# A helical minibinder against SH3 domain-binding glutamic acid-rich-like protein

The starting design was a 72-residue minibinder that set two helices and their connecting loop against SH3 domain-binding glutamic acid-rich-like protein. All structures were predicted, and every change in binding was computed from them rather than measured.

Target: MSGKITVYISNLASNIETRKHQMRIQDVLSGSQFDFDVVDVSASKDKLAKMRDIVGDAKALAPQIAHGDVYCGNYEAFEEAVECKSLNEFLKNSA

Starting design: HLFGIKFTEEQEEELEDLYELFIENMKHFAKLMKNPEESGFSLEEILEMFIEHMGKQLKQFEELIEEAKASQ

Folding the sequences together gives this model.
């Protein structure tokens, strides 16, 4: 498994819930052993297009989580993985 | 007591959160408008993003105001 965990966010968030979801993902990963990058898709059309290509949905919105070019999931899937203690599997971190 | 409406402490906190979100979004929009070439978005795309996000934020303010009125 190669590539880096990337959390795609938007600093142009439409509502408080989305902003809180983006913060939650970052807080959980920051408290973990996983290295990750944060990418703001509101600042770059190319990065927005990259996120949507990874997700496979031309209308996908942040937040989204990927490992390299492999899609991991959205906030709902992330939170379920945290609750089920399966975050490592969710992040595609095993070979 | 804003606009002749009494807000609970929880509703005041939510109002402050909405205001902060609005300010942060305006800052990001201003950056996009100042140098649109850096983002790769067209002016039309930036304006569409602005209208969409402002509309959603306005709705959230309206909902909070209606909630406060209903609790009086």
């Amino acid at each position: 498994m190669s590539g880096k965990i990337t959390v795609y966010i938007s600093n142009l968030a439409s509502n408080i819930e989305t902003r809180k979801h983006q913060m939650r993902i970052q807080d959980v990963l920051s408290g973990s052993q996983f290295d990750f990058d944060v990418v703001d898709v509101s600042a770059s059309k190319d990065k927005l297009a990259k996120m949507r290509d990874i997700v496979g949905d031309a209308k996908a919105l942040a937040p989204q989580i990927a490992h390299g070019d492999v899609y991991c999931g959205n906030y709902e899937a992330f939170e379920e993985a945290v609750e089920c203690k399966s975050l490592n599997e969710f992040l595609k971190n095993s070979a | 007591h804003l606009f002749g409406i009494k807000f609970t402490e929880e509703q005041e906190e939510e109002l402050e959160d909405l205001y902060e979100l609005f300010i942060e979004n305006m800052k990001h929009f201003a950056k996009l408008m100042k140098n649109p070439e850096e983002s790769g978005f067209s002016l039309e795309e930036i304006l569409e993003m602005f209208i969409e996000h402002m509309g959603k934020q306005l709705k959230q303010f309206e909902e909070l105001i209606e909630e406060a009125k209903a609790s009086q």

On the binder's first helix, D17, L18 and L21 gathered around target I16, while N25 and H28 lay against target L12. In the binder's loop, S39 made a backbone hydrogen bond with target K45, and F41 rested on target S44, K45 and L48. On the second helix, E45 formed a salt bridge with target K45, and H53 and Q60 hydrogen-bonded to the target backbone at L12 and S14, respectively.

Each trial edited the baseline, the best binder so far, and was compared with it.

## The target loop around L12

In trial 1, H53Y ranked about the same and was set aside. Histidine had hydrogen-bonded to the backbone of target L12. Tyrosine lost that bond but covered target L12, A13 and S14, so broader packing may have offset the loss.

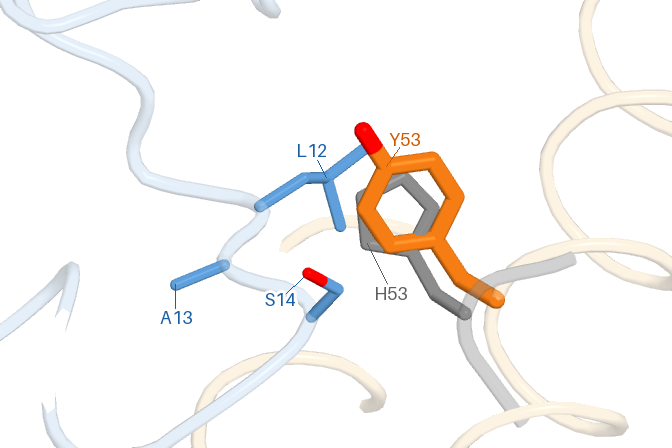
H53Y beside target L12, A13 and S14, with the old side chain gray, the new one orange and the target's residues blue. In every panel, a dashed line is a polar contact in that particular model; only those that persist from model to model count as bonds in the text.

Trial 2, M49V, also left the ranking about level and was not kept. The shorter valine no longer reached target L12, while binder D17 gained a salt bridge to target K20. The methionine contact appeared dispensable.

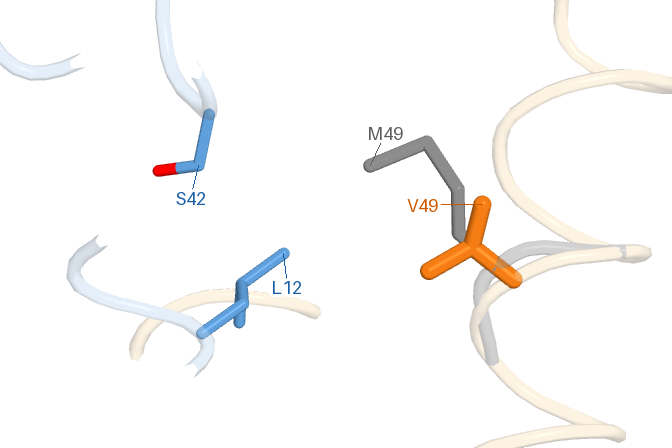
M49V beside target L12 and S42.

## The target's R19, K20 and neighboring loop

D17E/E20S/E24D ranked better in trial 3 and became the baseline. Binder E17 stayed against target I16 and formed a salt bridge with target K20. Binder D24 paired with target R19, which E24 had only grazed, while position 20 remained marginal. Well-placed acids plausibly suited this basic patch, although no single edit could be credited.

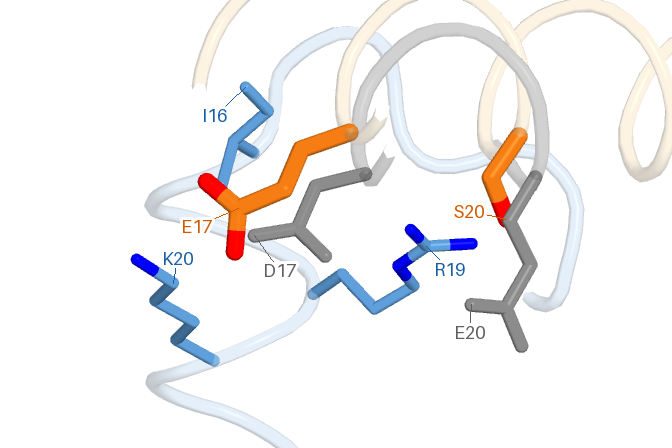
D17E and E20S beside target I16, R19 and K20.

Trial 4 combined E14L/D24N/F29Y and ranked worse. Binder L14 gained packing against target I16, and Y29 touched target L12 as phenylalanine had. Neutral N24 exchanged the salt bridge with target R19 for a hydrogen bond to the backbone of target N11. The lost charge pair was a likely cost, though not isolated.

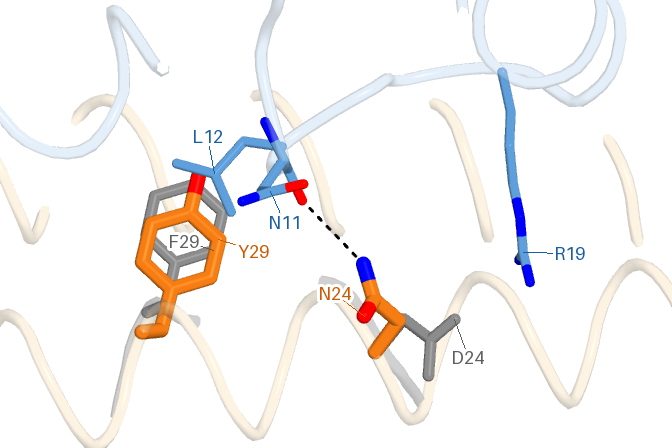
D24N and F29Y with target N11, L12 and R19.

K56Y, in trial 5, made little difference to the ranking and was dropped. Lysine and tyrosine both leaned on target S14, so the ring offered no evident advantage.

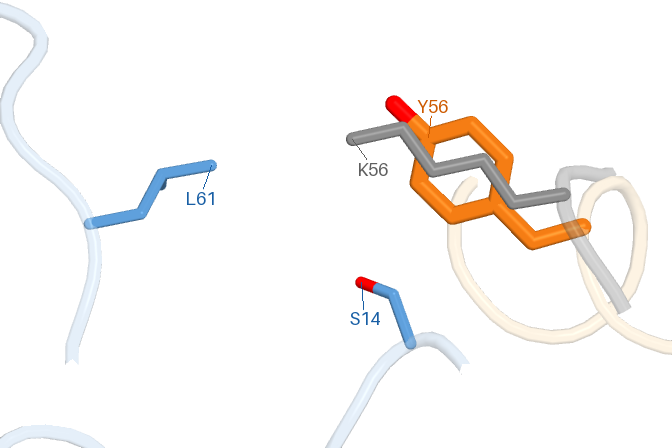
K56Y with target S14 and L61.

Trial 6, D24F/N25L, ranked worse. Binder D24 had paired with target R19, and N25 had hydrogen-bonded to the backbone of target A13. Hydrophobic side chains can do neither, which may explain the result, but the predicted placement was too uncertain to reveal new contacts.

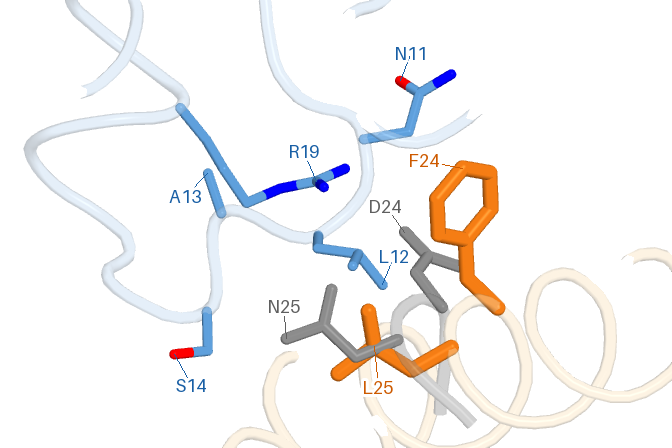
D24F/N25L with target L12, A13 and R19.

## Around target S14 and I16

With Q57I, trial 7 ranked better, and the edit was carried forward. Glutamine had scarcely reached target S14, whereas isoleucine packed against it. The branched hydrocarbon probably fitted this edge of the interface more closely.

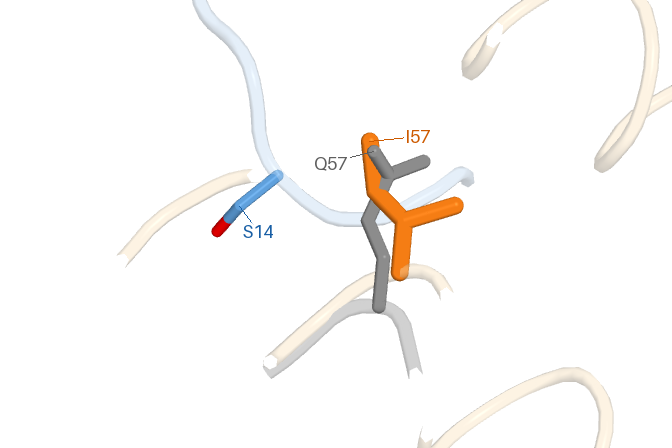
Q57I beside target S14.

L18G ranked far worse in trial 8. Leucine had packed against target I16, which glycine hardly touched, and binder Q60 shifted its hydrogen bond from the backbone of target S14 to that of I16. Lost hydrophobic packing and glycine's tendency to loosen helices could both have contributed.

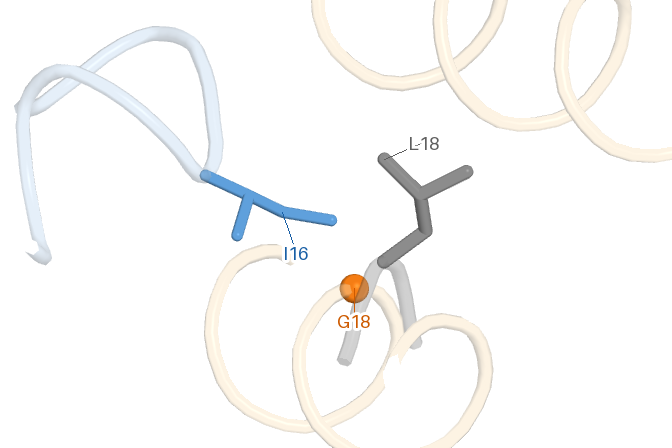
L18G beside target I16.

Trial 9 paired L21A/K56R and likewise ranked far worse. Leucine had spanned target A13, N15, I16 and R19, but alanine reached only R19. Binder E17, S20 and N25 lost hydrogen bonds, although R56 and H53 gained bonds to target S14. Since position 56 had tolerated tyrosine, shortening L21 was the likelier cause, but the edits were not separated.

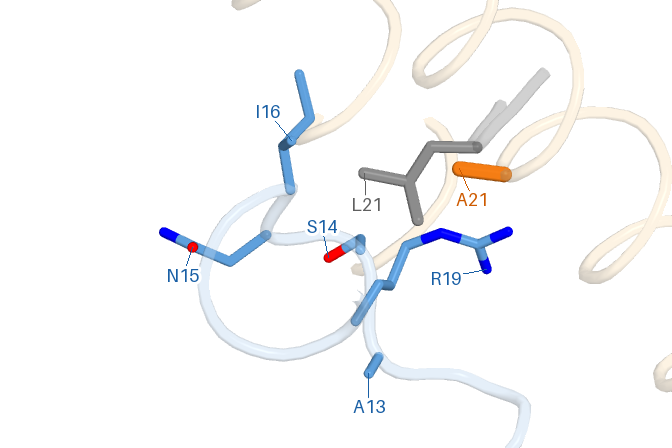
L21A among target A13, N15, I16 and R19.

In trial 10, H53N ranked better and entered the baseline. Asparagine kept the hydrogen bond to the backbone of target L12 while giving up the ring's packing on target L12 and S14. Binder L21 also lost contact with target A13. A compact polar group may have made the bond more comfortably, but the contacts alone did not explain the gain.

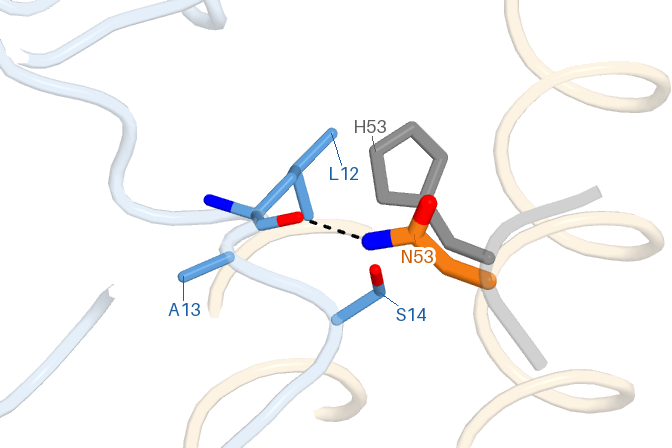
H53N beside target L12, A13 and S14.

## The binder's loops and second helix

Trial 11, L32V/E45D/I57P, ranked far worse. Position 32 remained peripheral, while the shorter D45 lost the salt bridge to target K45. Proline still touched target S14, but binder N53 and Q60 lost their bonds to the target backbone, and F29 left target L12. Proline might have distorted the helix, although its effect could not be separated from the others.

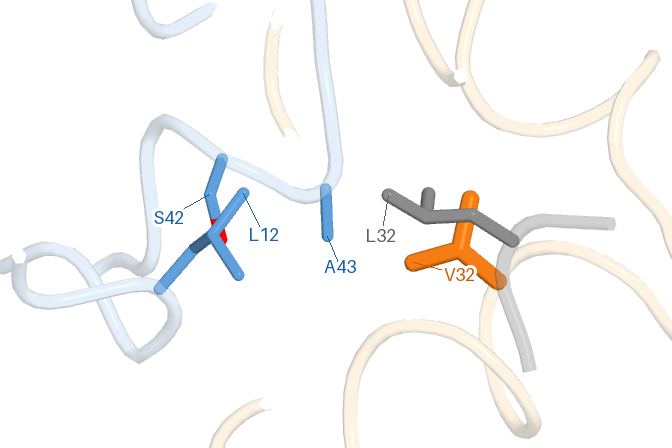
L32V near target L12, S42 and A43.

F41Y/N53W/Q60S also ranked far worse, in trial 12. Binder Y41 retained its packing and added a hydrogen bond to the backbone of target V41. However, W53 lay against target S14 without bonding to L12, S60 lost the bond to target S14, and binder I57 lost its packing there. Disruption along the target loop perhaps outweighed the new bond.

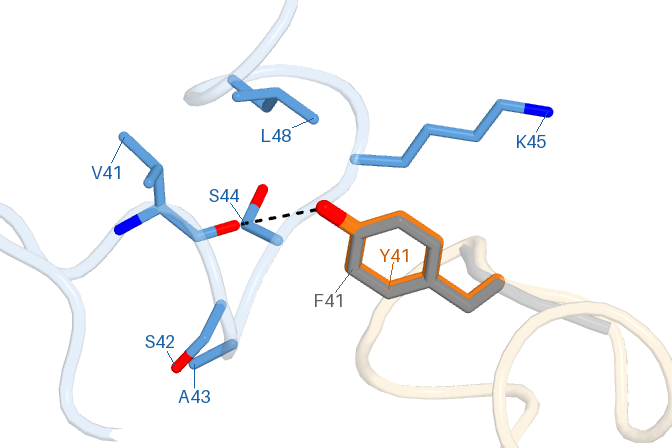
F41Y with target V41, S44, K45 and L48.

The ranking hardly moved with I5V in trial 13, so isoleucine stayed. Neither side chain made lasting contact with the target, and a new contact between binder N53 and target S14 brought no clear benefit.

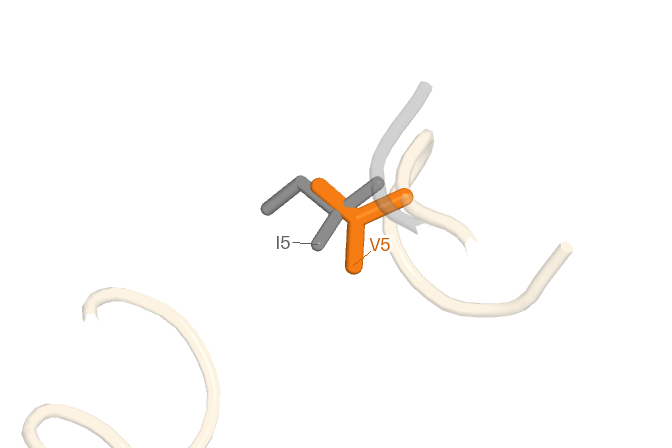
I5V, with no target residue close enough to draw.

Trial 14 introduced S39W/Q60N and ranked far worse. Tryptophan preserved the backbone bond with target K45 and added packing on target A43, but binder F41 lost contact with target L48. The shorter N60 no longer bonded to target S14, and binder E17 lost its hydrogen bond to target R19. Either edit could have unsettled the fit.

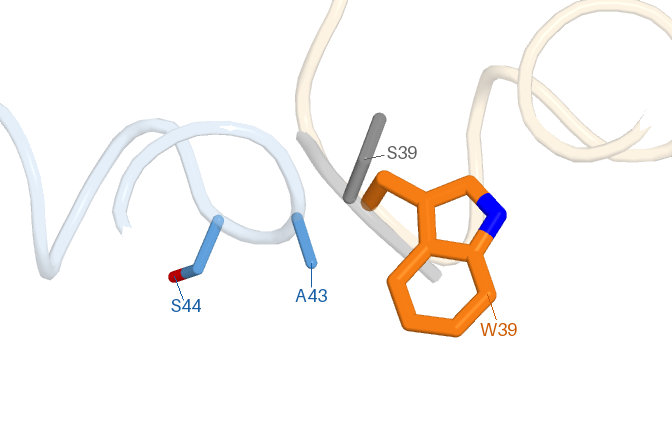
S39W beside target A43 and S44.

## The face of the binder's first helix

E17W ranked worse in trial 15. Tryptophan spread over target I16, R19, K20 and M23 but gave up the salt bridge to K20 and the hydrogen bond to R19. Binder L21 also slipped off target I16. Wider contact apparently could not replace charge pairing and the earlier fit.

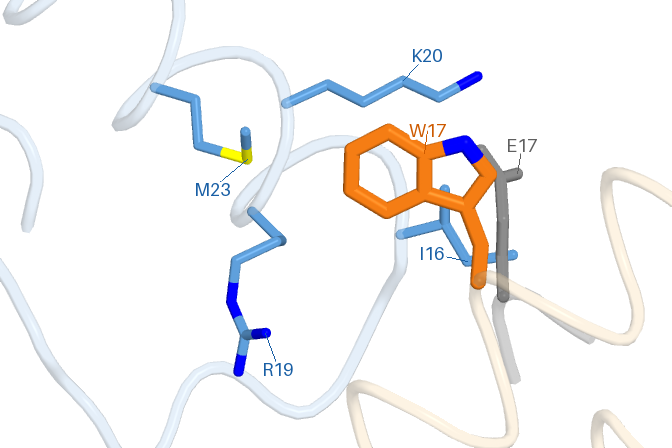
E17W among target I16, R19, K20 and M23.

In trial 16, H28F ranked worse. Both rings lay against target N11 and L12, so the contacts offered no clear explanation. Histidine's smaller, polar ring may have better suited the surroundings of target N11.

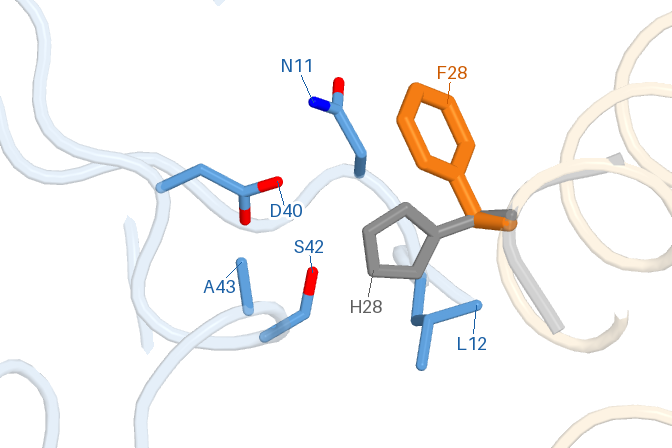
H28F with target N11, L12, D40, S42 and A43.

## The second helix beside target S14

Trial 17, H1N/Q60R, ranked better, and both edits were kept. Position 1 had no stable target contact before or after, and R60 gave up glutamine's contacts with target S14 and N15. Binder L21 regained target A13, while N53 replaced I57 against target S14. The cause of the gain was unclear, but the Q60 hydrogen bond was evidently not essential, so its loss was a doubtful explanation for earlier setbacks.

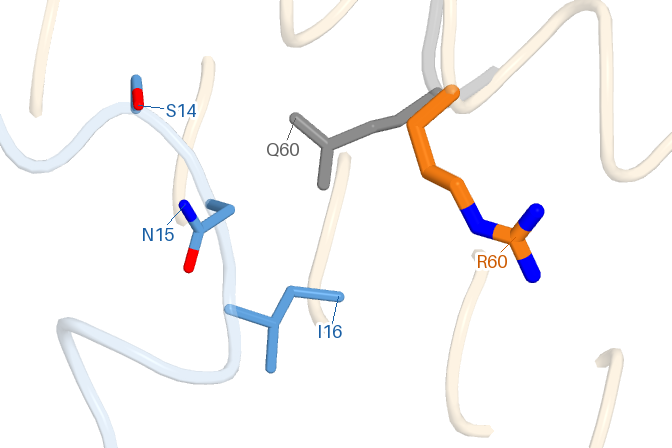
Q60R near target S14, N15 and I16.

N53F/K56I ranked far worse in trial 18. Phenylalanine packed against target L12 and A13 but could not hydrogen-bond to the backbone. Binder I56 maintained contact with target S14, and I57 regained it. The missing bond may have mattered, yet H53Y had lost it without penalty, so the changed surroundings or K56I could also have contributed.

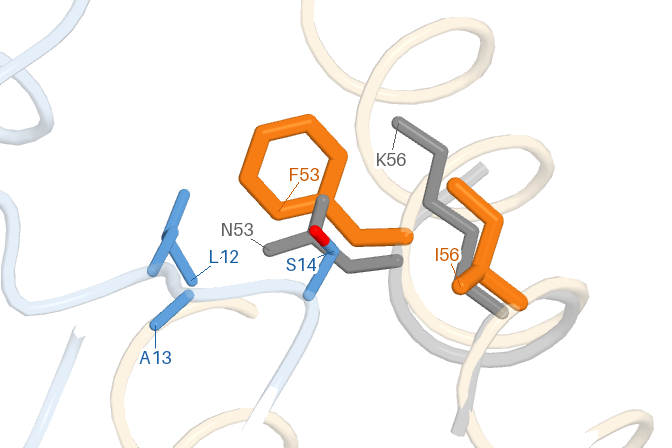
N53F/K56I beside target L12, A13 and S14.

## The interface as a whole

The best design came from trial 17 and ranked far better than the start, with a confidently predicted interface. It carried H1N/D17E/E20S/E24D/H53N/Q57I/Q60R.

Final design: NLFGIKFTEEQEEELEELYSLFIDNMKHFAKLMKNPEESGFSLEEILEMFIENMGKILKRFEELIEEAKASQ

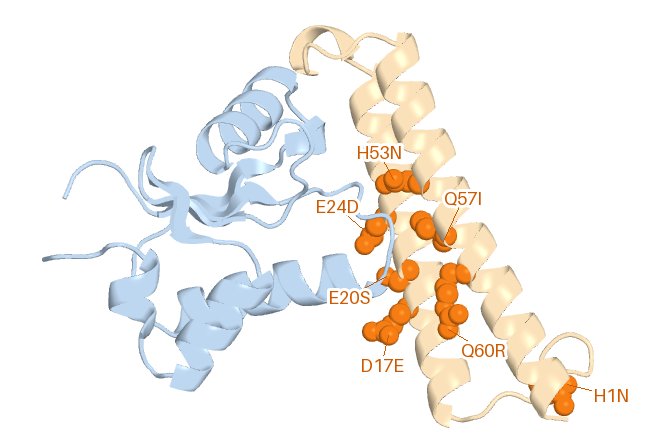
The final complex, with the target pale blue, the binder pale orange and side chains that differ from the start as orange spheres.

The predictions favored a hydrophobic center bordered by well-placed polar groups. Binder L18 and L21 covered target I16, while acidic E17 and D24 paired with target K20 and R19, and S20 added a hydrogen bond to that arginine. Along the target's L12 loop, the preferred binder residues were histidine at 28 and asparagines at 25 and 53, whose amides bonded to the backbone. Isoleucine was favored over glutamine at 57, although its contact did not persist. Around target K45, the binder retained the S39 backbone bond, aromatic F41 and acidic E45.

The predictions disfavored glycine at binder position 18, tryptophan at 17 and phenylalanine at 28. Combined edits also argued, less directly, against trimming L21, neutralizing D24, shortening E45, replacing N53 with a large ring or placing proline in the second helix.